The target is a bacterial Imm33-like domain-containing protein: MQNAARTLPNARQKQTCDKYQLPQHPPEDMVAIALDTLQSSPIYGTRIALPENGTISWFIHCGEHSSESGFYQALHTCHLEDTLPEVVPYLFLPEGTKFIIDRAGYEDVWTDETE

The starting binder is an antibody Fv, its heavy (H:) and light (L:) chains each numbered sequentially: VH: EVQLVESGGGLVQPGGSLRLSCAASGFTLGWDNMNWVRQAPGKGLEWVGEILFKPQDGTTHYAESVKGRFTISRDDSKNSLYLQMNSLKTEDTAVYYCARLNFFSDYGSEEEMYKSPWGQGTTVTVSS VL: DIVMTQTPLSLSVTPGQPASISCKSSQSFPNIYGKTSLNWVLQKPGQSPQRLIYEASNRASGVPDRFSGSGSGTDFTLKISRVEAEDVGVYYCMQSLKRVTFGQGTKLEIK

A model of the two together, with the target as the first chain:
Amino acid sequence: MQNAARTLPNARQKQTCDKYQLPQHPPEDMVAIALDTLQSSPIYGTRIALPENGTISWFIHCGEHSSESGFYQALHTCHLEDTLPEVVPYLFLPEGTKFIIDRAGYEDVWTDETE
Amino acid sequence: EVQLVESGGGLVQPGGSLRLSCAASGFTLGWDNMNWVRQAPGKGLEWVGEILFKPQDGTTHYAESVKGRFTISRDDSKNSLYLQMNSLKTEDTAVYYCARLNFFSDYGSEEEMYKSPWGQGTTVTVSS
Amino acid sequence: DIVMTQTPLSLSVTPGQPASISCKSSQSFPNIYGKTSLNWVLQKPGQSPQRLIYEASNRASGVPDRFSGSGSGTDFTLKISRVEAEDVGVYYCMQSLKRVTFGQGTKLEIK
Repeated sequence: MQNAARTLPNARQKQTCDKYQLPQHPPEDMVAIALDTLQSSPIYGTRIALPENGTISWFIHCGEHSSESGFYQALHTCHLEDTLPEVVPYLFLPEGTKFIIDRAGYEDVWTDETE
Repeated sequence: EVQLVESGGGLVQPGGSLRLSCAASGFTLGWDNMNWVRQAPGKGLEWVGEILFKPQDGTTHYAESVKGRFTISRDDSKNSLYLQMNSLKTEDTAVYYCARLNFFSDYGSEEEMYKSPWGQGTTVTVSS
Repeated sequence: DIVMTQTPLSLSVTPGQPASISCKSSQSFPNIYGKTSLNWVLQKPGQSPQRLIYEASNRASGVPDRFSGSGSGTDFTLKISRVEAEDVGVYYCMQSLKRVTFGQGTKLEIK
């Protein structure tokens, strides 16, 4: 496997896309994540339509969203397994997908019109 | 190549208003944080304010010295940034720069920041 | 806000001699990878600012190797190994992790 995190989904990622009957879209090499929020719940993910010349579509935070500068930081997608493993099953969901999960089994996944 | 061009400066009386523009090319302005920075004659660089990128809803923050008087906005259709300056004071006299400084880079590193030049600036003079 | 304090505020150097500028921050500001968004910016007379150093120690493209940045935590240094006439101007440290903050500037002159 040339790059497991970017090219082909693992079993959990495939299962998540199948559960919601959504196509598989490989994540980019980087995600945007609010690293100061990792101890909070719930966990929110939004995959935006990738802007022209853009390289990050996933935006992840936990608990309260902040309007402060520097809230999001770029993290290599492959580091999510160590940093916030709970989101890894969702990374192949297509652009326009949102999720809310917690660490106790709550899961809400839906799609909006592309933002 | 990335380019930022400021305009709209001029001479204005205390209490007046002025609107500065910053035209961006070589990148999509709404996907990076943008800053206004000014420099009074003979003084250092002073941060004026910022507008955050679209994933943070274009939230704005301002230096205390300009809060309530200055407003930053962005027009995505024109790839342009604006600074509306109201209730101008003589201490607002400066060269004003727009700059891409604390951006969340598409390239994932600060290396790309060195490719974001500052513009030439636009001069605002507040004088009776 | 992260306060940046530069010393000295003015520096007069004989051509060919080294120069050193200190920048201290009110707190550390590393990212997840331990990198510090500490920049050195030069404004030459009559010109717009230009970035010399990013991530504390990386030279921007086209910057001569006589410029070097170092430091970590709250203490940072810009060194010029041999000052040349073209190096005159005002040097600013700038933190860019959060709201941008600048040091006061250090004016470099040739004596």

All structures and all gains or losses in binding are computed predictions, untested by experiment.

What does H:F104L, in CDR-H3, do to the starting design?

It ranks better and becomes the running best. H:Phe104 lies against target Ala32, Ile56, Tyr72, Gln73 and Ala74, while leucine keeps only Ile56, Tyr72 and Gln73. Lost contacts do not explain a gain, though a smaller, flexible hydrophobe may fit this largely strand-built surface more comfortably.

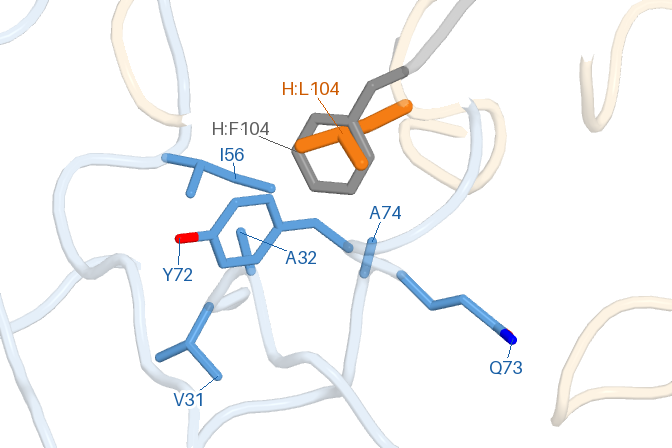
H:F104L beside target Ala32, Ile56 and Tyr72 to Ala74, with the old side chain gray, the new one orange and the target blue. Here and below, any dashes link polar atoms that lie close in one sampled model; some don't hold up in repeat predictions, and the text doesn't count them.

How does H:F103N in CDR-H3 fare together with L:L97Y in CDR-L3?

The pair ranks better, and both swaps carry forward. Neither side chain at H:103 holds a lasting contact. L:Leu97 grazes target Gly70, and tyrosine also brushes Asp36 and Ser69. Elsewhere, H:His61 meets target Glu68 and L:Ile32 meets Gln73, while H:Asn102 loses its hydrogen bond to Ser69 and L:Tyr33 lets go of His76. The benefit may be indirect, and neither swap can claim it alone.

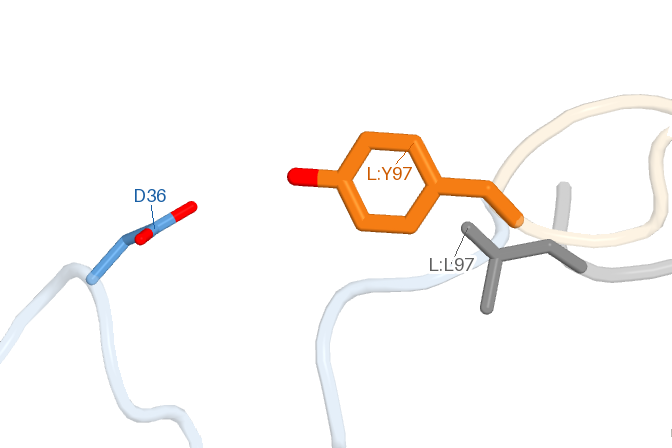
L:L97Y near target Asp36.

What follows from L:I32D in CDR-L1 plus L:K98Y in CDR-L3?

This candidate ranks far worse and cannot be placed reliably on the target. In the running best, L:Ile32 rests on target Leu35 and Gln73, whereas L:Lys98 only skims Ser69. A carboxylate beside Leu35 is a plausible cost, but the bulky tyrosine could contribute too.

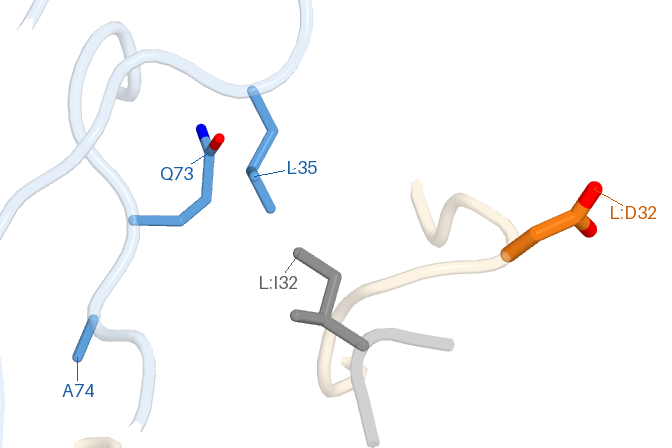
L:I32D laid onto the earlier design's pose, with target Leu35, Gln73 and Ala74.

Does shortening a CDR-H2 amide through H:Q56N matter?

Yes, it ranks worse and is dropped. H:Gln56 hydrogen-bonds to the backbone of target Ser66 and Glu68 and leans on Tyr72. Asparagine, one methylene shorter, keeps Ser66 and Tyr72 but misses Glu68. H:Thr59 gains a hydrogen bond to target Ser67, yet H:His61 loses its hold on Ser67 and Glu68. Glutamine's reach seems to suit this loop better.

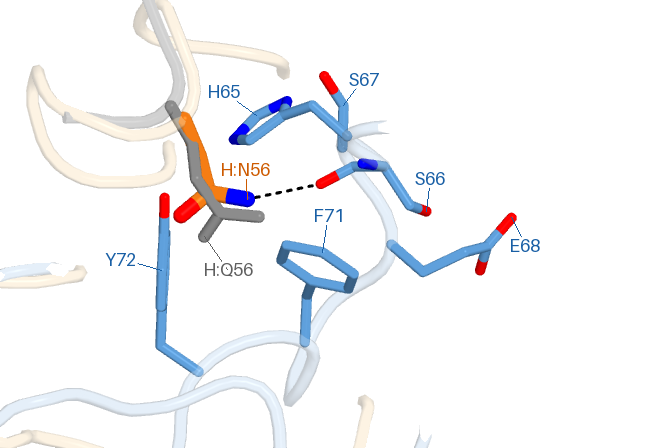
H:Q56N beside target Ser66, Ser67, Glu68 and Tyr72.

What if H:Q56N comes with L:I32S?

The result ranks far worse, with no dependable bound structure. Since H:Q56N alone costs less, the serine probably adds to the damage. It is small and polar, a poor substitute for isoleucine against target Leu35 and Gln73.

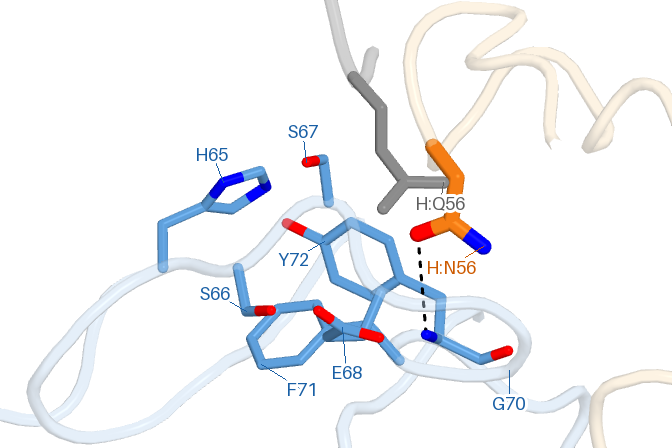
H:Q56N with target His65 to Glu68 and Gly70 to Tyr72.

How does the design respond to H:L52E in CDR-H2?

It ranks far worse, and its position on the target becomes uncertain. H:Leu52 sits against target Ser69. Glutamate would bring negative charge near both target Glu68 and the binder's own H:Glu50, so repulsion or the cost of burying a charge may be responsible.

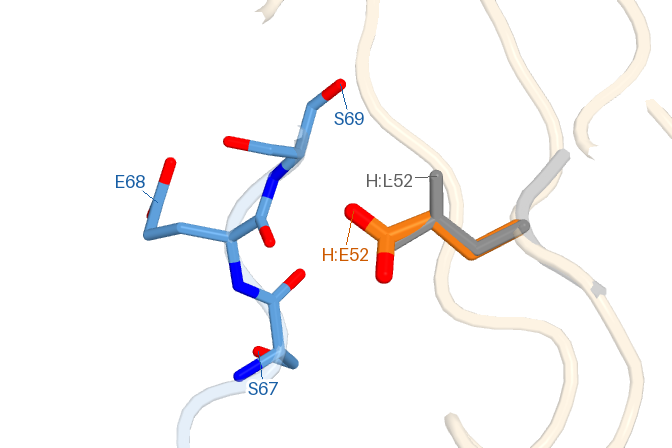
H:L52E laid onto the earlier design's pose, beside target Ser67, Glu68 and Ser69.

Where does H:Q56N rank when paired with L:Y33I in CDR-L1?

It ranks far worse than the running best, and no trustworthy complex emerges. L:Tyr33 ordinarily covers target Leu75 and His79. The drop exceeds that of H:Q56N alone, suggesting that isoleucine, although hydrophobic, cannot replace the long, flat ring.

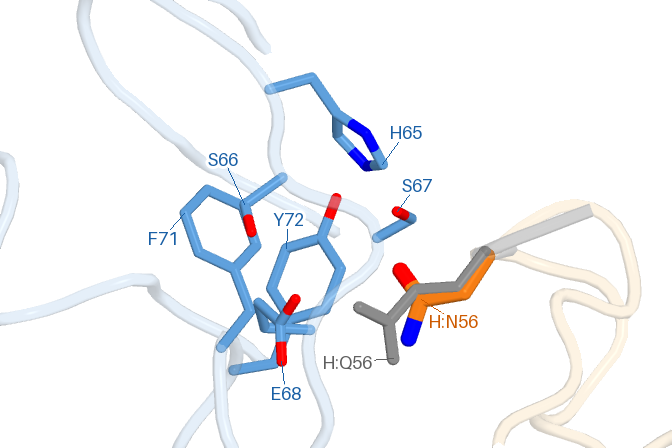
H:Q56N laid onto the earlier design's pose, near target Ser66, Glu68 and Tyr72.

What comes of combining H:Q56F with L:R99Y in CDR-L3?

The combination ranks far worse and yields no credible binding arrangement. Phenylalanine cannot make glutamine's side-chain hydrogen bonds to the target backbone, and tyrosine cannot keep the salt bridge from L:Arg99 to target Glu68. This candidate does not separate the two effects.

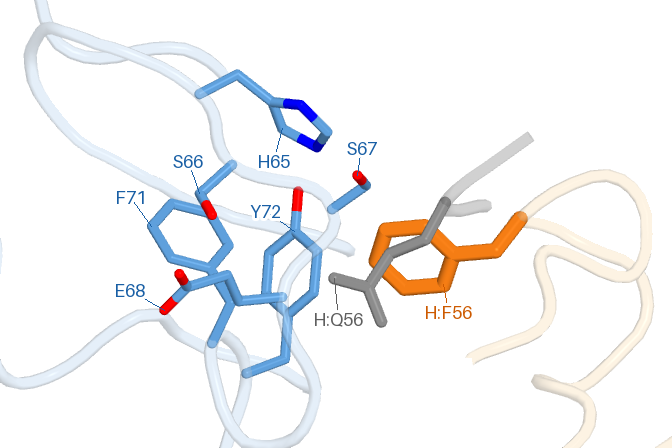
H:Q56F beside target Ser66, Glu68, Phe71 and Tyr72.

How does a different ring, L:Y33H, compare?

Histidine ranks worse, so tyrosine stays. Both rings contact target Leu75 and His79, and H:Gln56 even adds a contact with target His65, so the contacts leave the decline unexplained. A smaller, more polar ring may cover this patch less well.

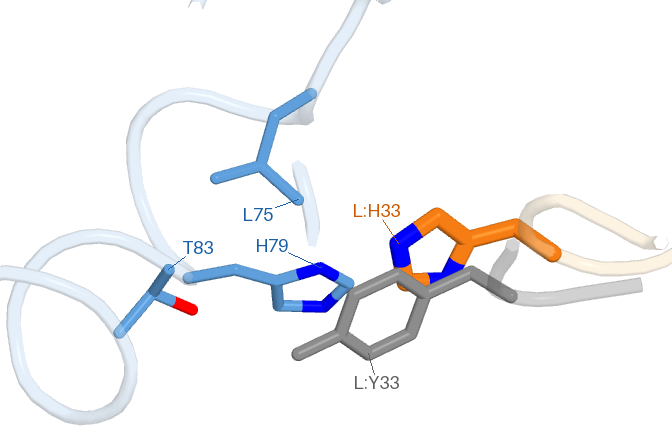
L:Y33H with target Leu75, His79 and Thr83.

What happens when H:D106V in CDR-H3 accompanies L:R99Y?

This candidate ranks better, and both swaps enter the running best. H:Asp106 has no stable partner, but valine nestles against target Pro51 and Phe59, nonpolar surfaces that suit it, and forms a backbone-to-backbone hydrogen bond with Thr55. L:Tyr99 replaces the salt bridge to target Glu68 with a hydrogen bond. It also lies against Ser69, with hydrogen bonds involving each residue's backbone.

Around them, H:His61, H:Leu104 and H:Tyr107 pick up target Ser69, Ala32 and Asn53, respectively. H:Leu52 leaves Ser69, H:Phe53 leaves Tyr72, and H:Gln56 loses its bond to Glu68. Neither swap is isolated, though tolerance of L:Tyr99 here casts suspicion on H:Q56F in the earlier pairing.

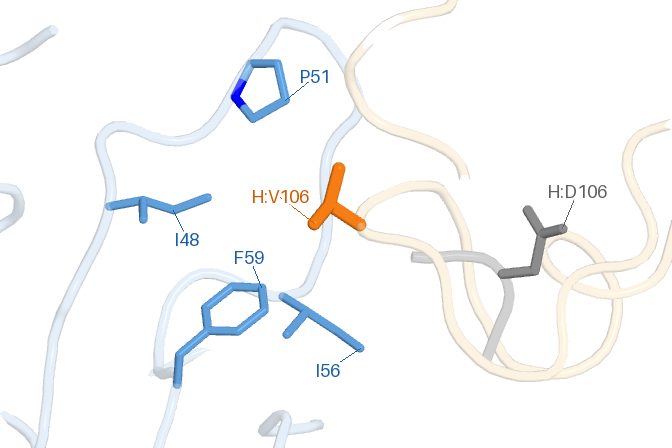
H:D106V with target Ile48, Pro51, Ile56 and Phe59, the old binder laid onto the new pose.

On this background, what is the effect of H:Q56G with L:Y33I?

Together they rank far worse. Glycine gives up the contact with target Tyr72 and merely grazes Ser67. L:Ile33 keeps target Leu75 but trades His79 for Thr83. L:Tyr99 also loses its bond to Glu68, and new contacts from H:Met113 to target Met30 and Ile56 apparently do not compensate. Either swap, or both, could be at fault.

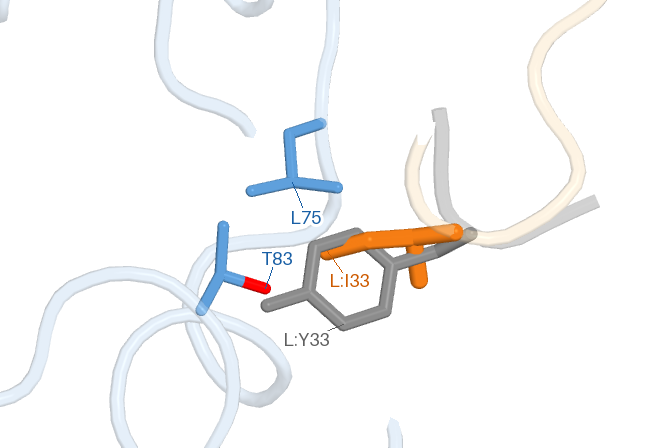
L:Y33I with target Leu75 and Thr83, the old binder laid onto the new pose.

And if L:Y33I is paired with H:N103L in CDR-H3?

That also ranks far worse. H:103 makes no persistent contact as either residue, while L:Ile33 leaves target Leu75 and His79 for Thr83. H:Leu52 and H:Gln56 regain their contacts with target Ser69 and Glu68, but H:His61 loses both, and L:Ile32 loses Gln73. The missing ring is the likelier cause, although H:Asn103 could matter for loop shape.

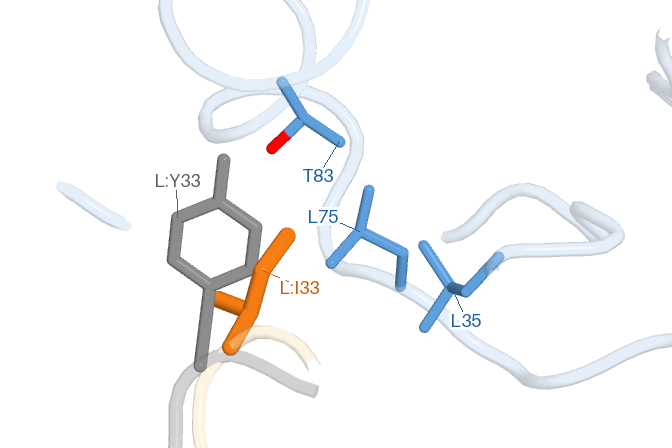
L:Y33I near target Leu35, Leu75 and Thr83, the old binder laid onto the new pose.

What do H:E50F in CDR-H2 and H:S105R in CDR-H3 do together?

They rank far worse and are set aside. H:Glu50 hydrogen-bonds to target Ser69, whereas phenylalanine can only press against it. H:Ser105 skims target Ile56, and arginine adds just a glancing touch on Thr55. Despite some gains elsewhere, H:Thr59 and H:His61 lose their grip on target Ser67. Replacing a polar partner with a bulky ring may unsettle this loop, though the arginine's share is unknown.

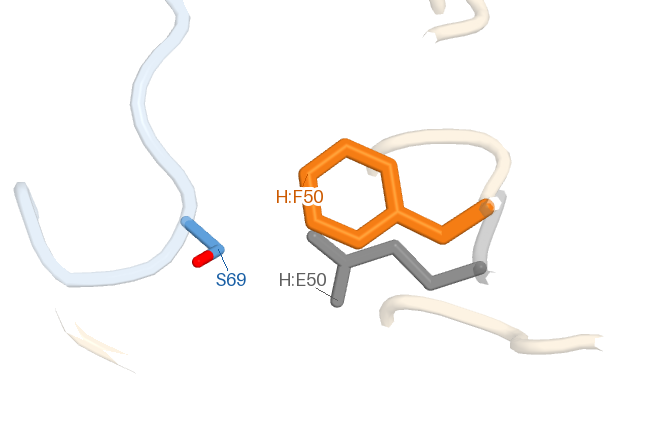
H:E50F beside target Ser69.

How does H:P55R in CDR-H2 fare?

It ranks far worse. Arginine still contacts target Phe59, as proline does, but the binder shifts and H:His61 loses its contacts with target Ser67, Glu68 and Ser69. Proline's compact, rigid ring may hold CDR-H2 in a shape that lets this framework histidine reach the target.

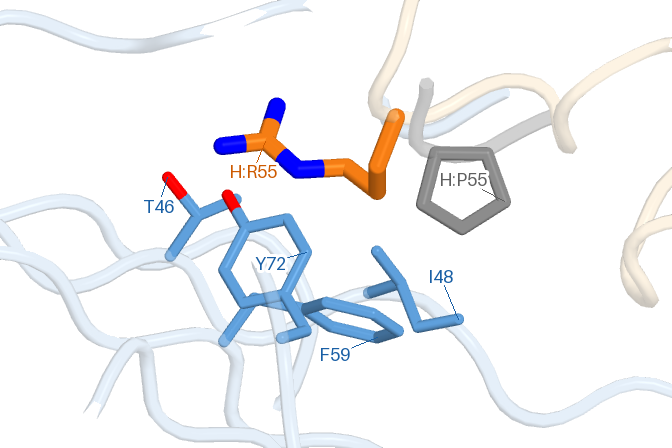
H:P55R among target Thr46, Ile48, Phe59 and Tyr72.

The best design overall carries H:F103N, H:F104L, H:D106V, L:L97Y and L:R99Y, has a confidently predicted interface, and ranks far better than the start: VH: EVQLVESGGGLVQPGGSLRLSCAASGFTLGWDNMNWVRQAPGKGLEWVGEILFKPQDGTTHYAESVKGRFTISRDDSKNSLYLQMNSLKTEDTAVYYCARLNNLSVYGSEEEMYKSPWGQGTTVTVSS VL: DIVMTQTPLSLSVTPGQPASISCKSSQSFPNIYGKTSLNWVLQKPGQSPQRLIYEASNRASGVPDRFSGSGSGTDFTLKISRVEAEDVGVYYCMQSYKYVTFGQGTKLEIK

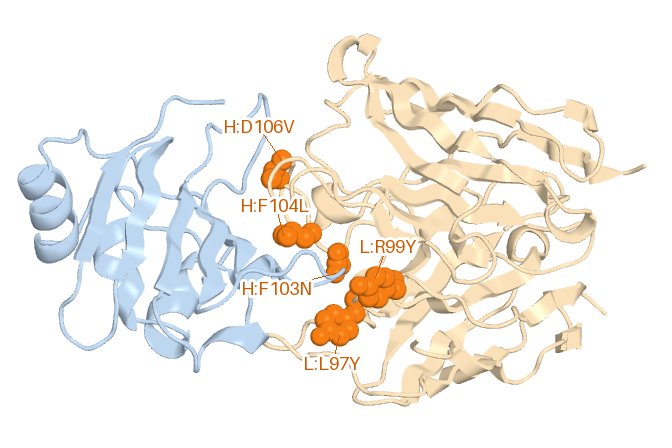
The final complex, with the target pale blue, the binder pale orange and side chains that differ from the start as orange spheres.

Against this target, the predictions favor moderately sized hydrophobes in CDR-H3: H:Leu104 on target Ala32, Tyr72 and Ala74, and H:Val106 on Pro51 and Phe59. H:Trp31, H:Phe53 and H:Pro55 extend that nonpolar cover. Along the target's Ser67 to Ser69 loop, they favor hydrogen-bonding partners in H:Glu50, H:His61 and L:Tyr99, with H:Gln56 nearby on Tyr72. In CDR-L1, they favor aliphatic L:Ile32 against target Leu35 and aromatic L:Tyr33 across Leu75 and His79. Support for H:Val106 and L:Tyr99 applies to them as a pair.

Single swaps argue against glutamate at H:52, arginine at H:55, a shorter amide at H:56 and histidine at L:33. With less certainty, paired swaps also disfavor phenylalanine at H:50, glycine or phenylalanine at H:56, small polar or acidic residues at L:32, and isoleucine at L:33.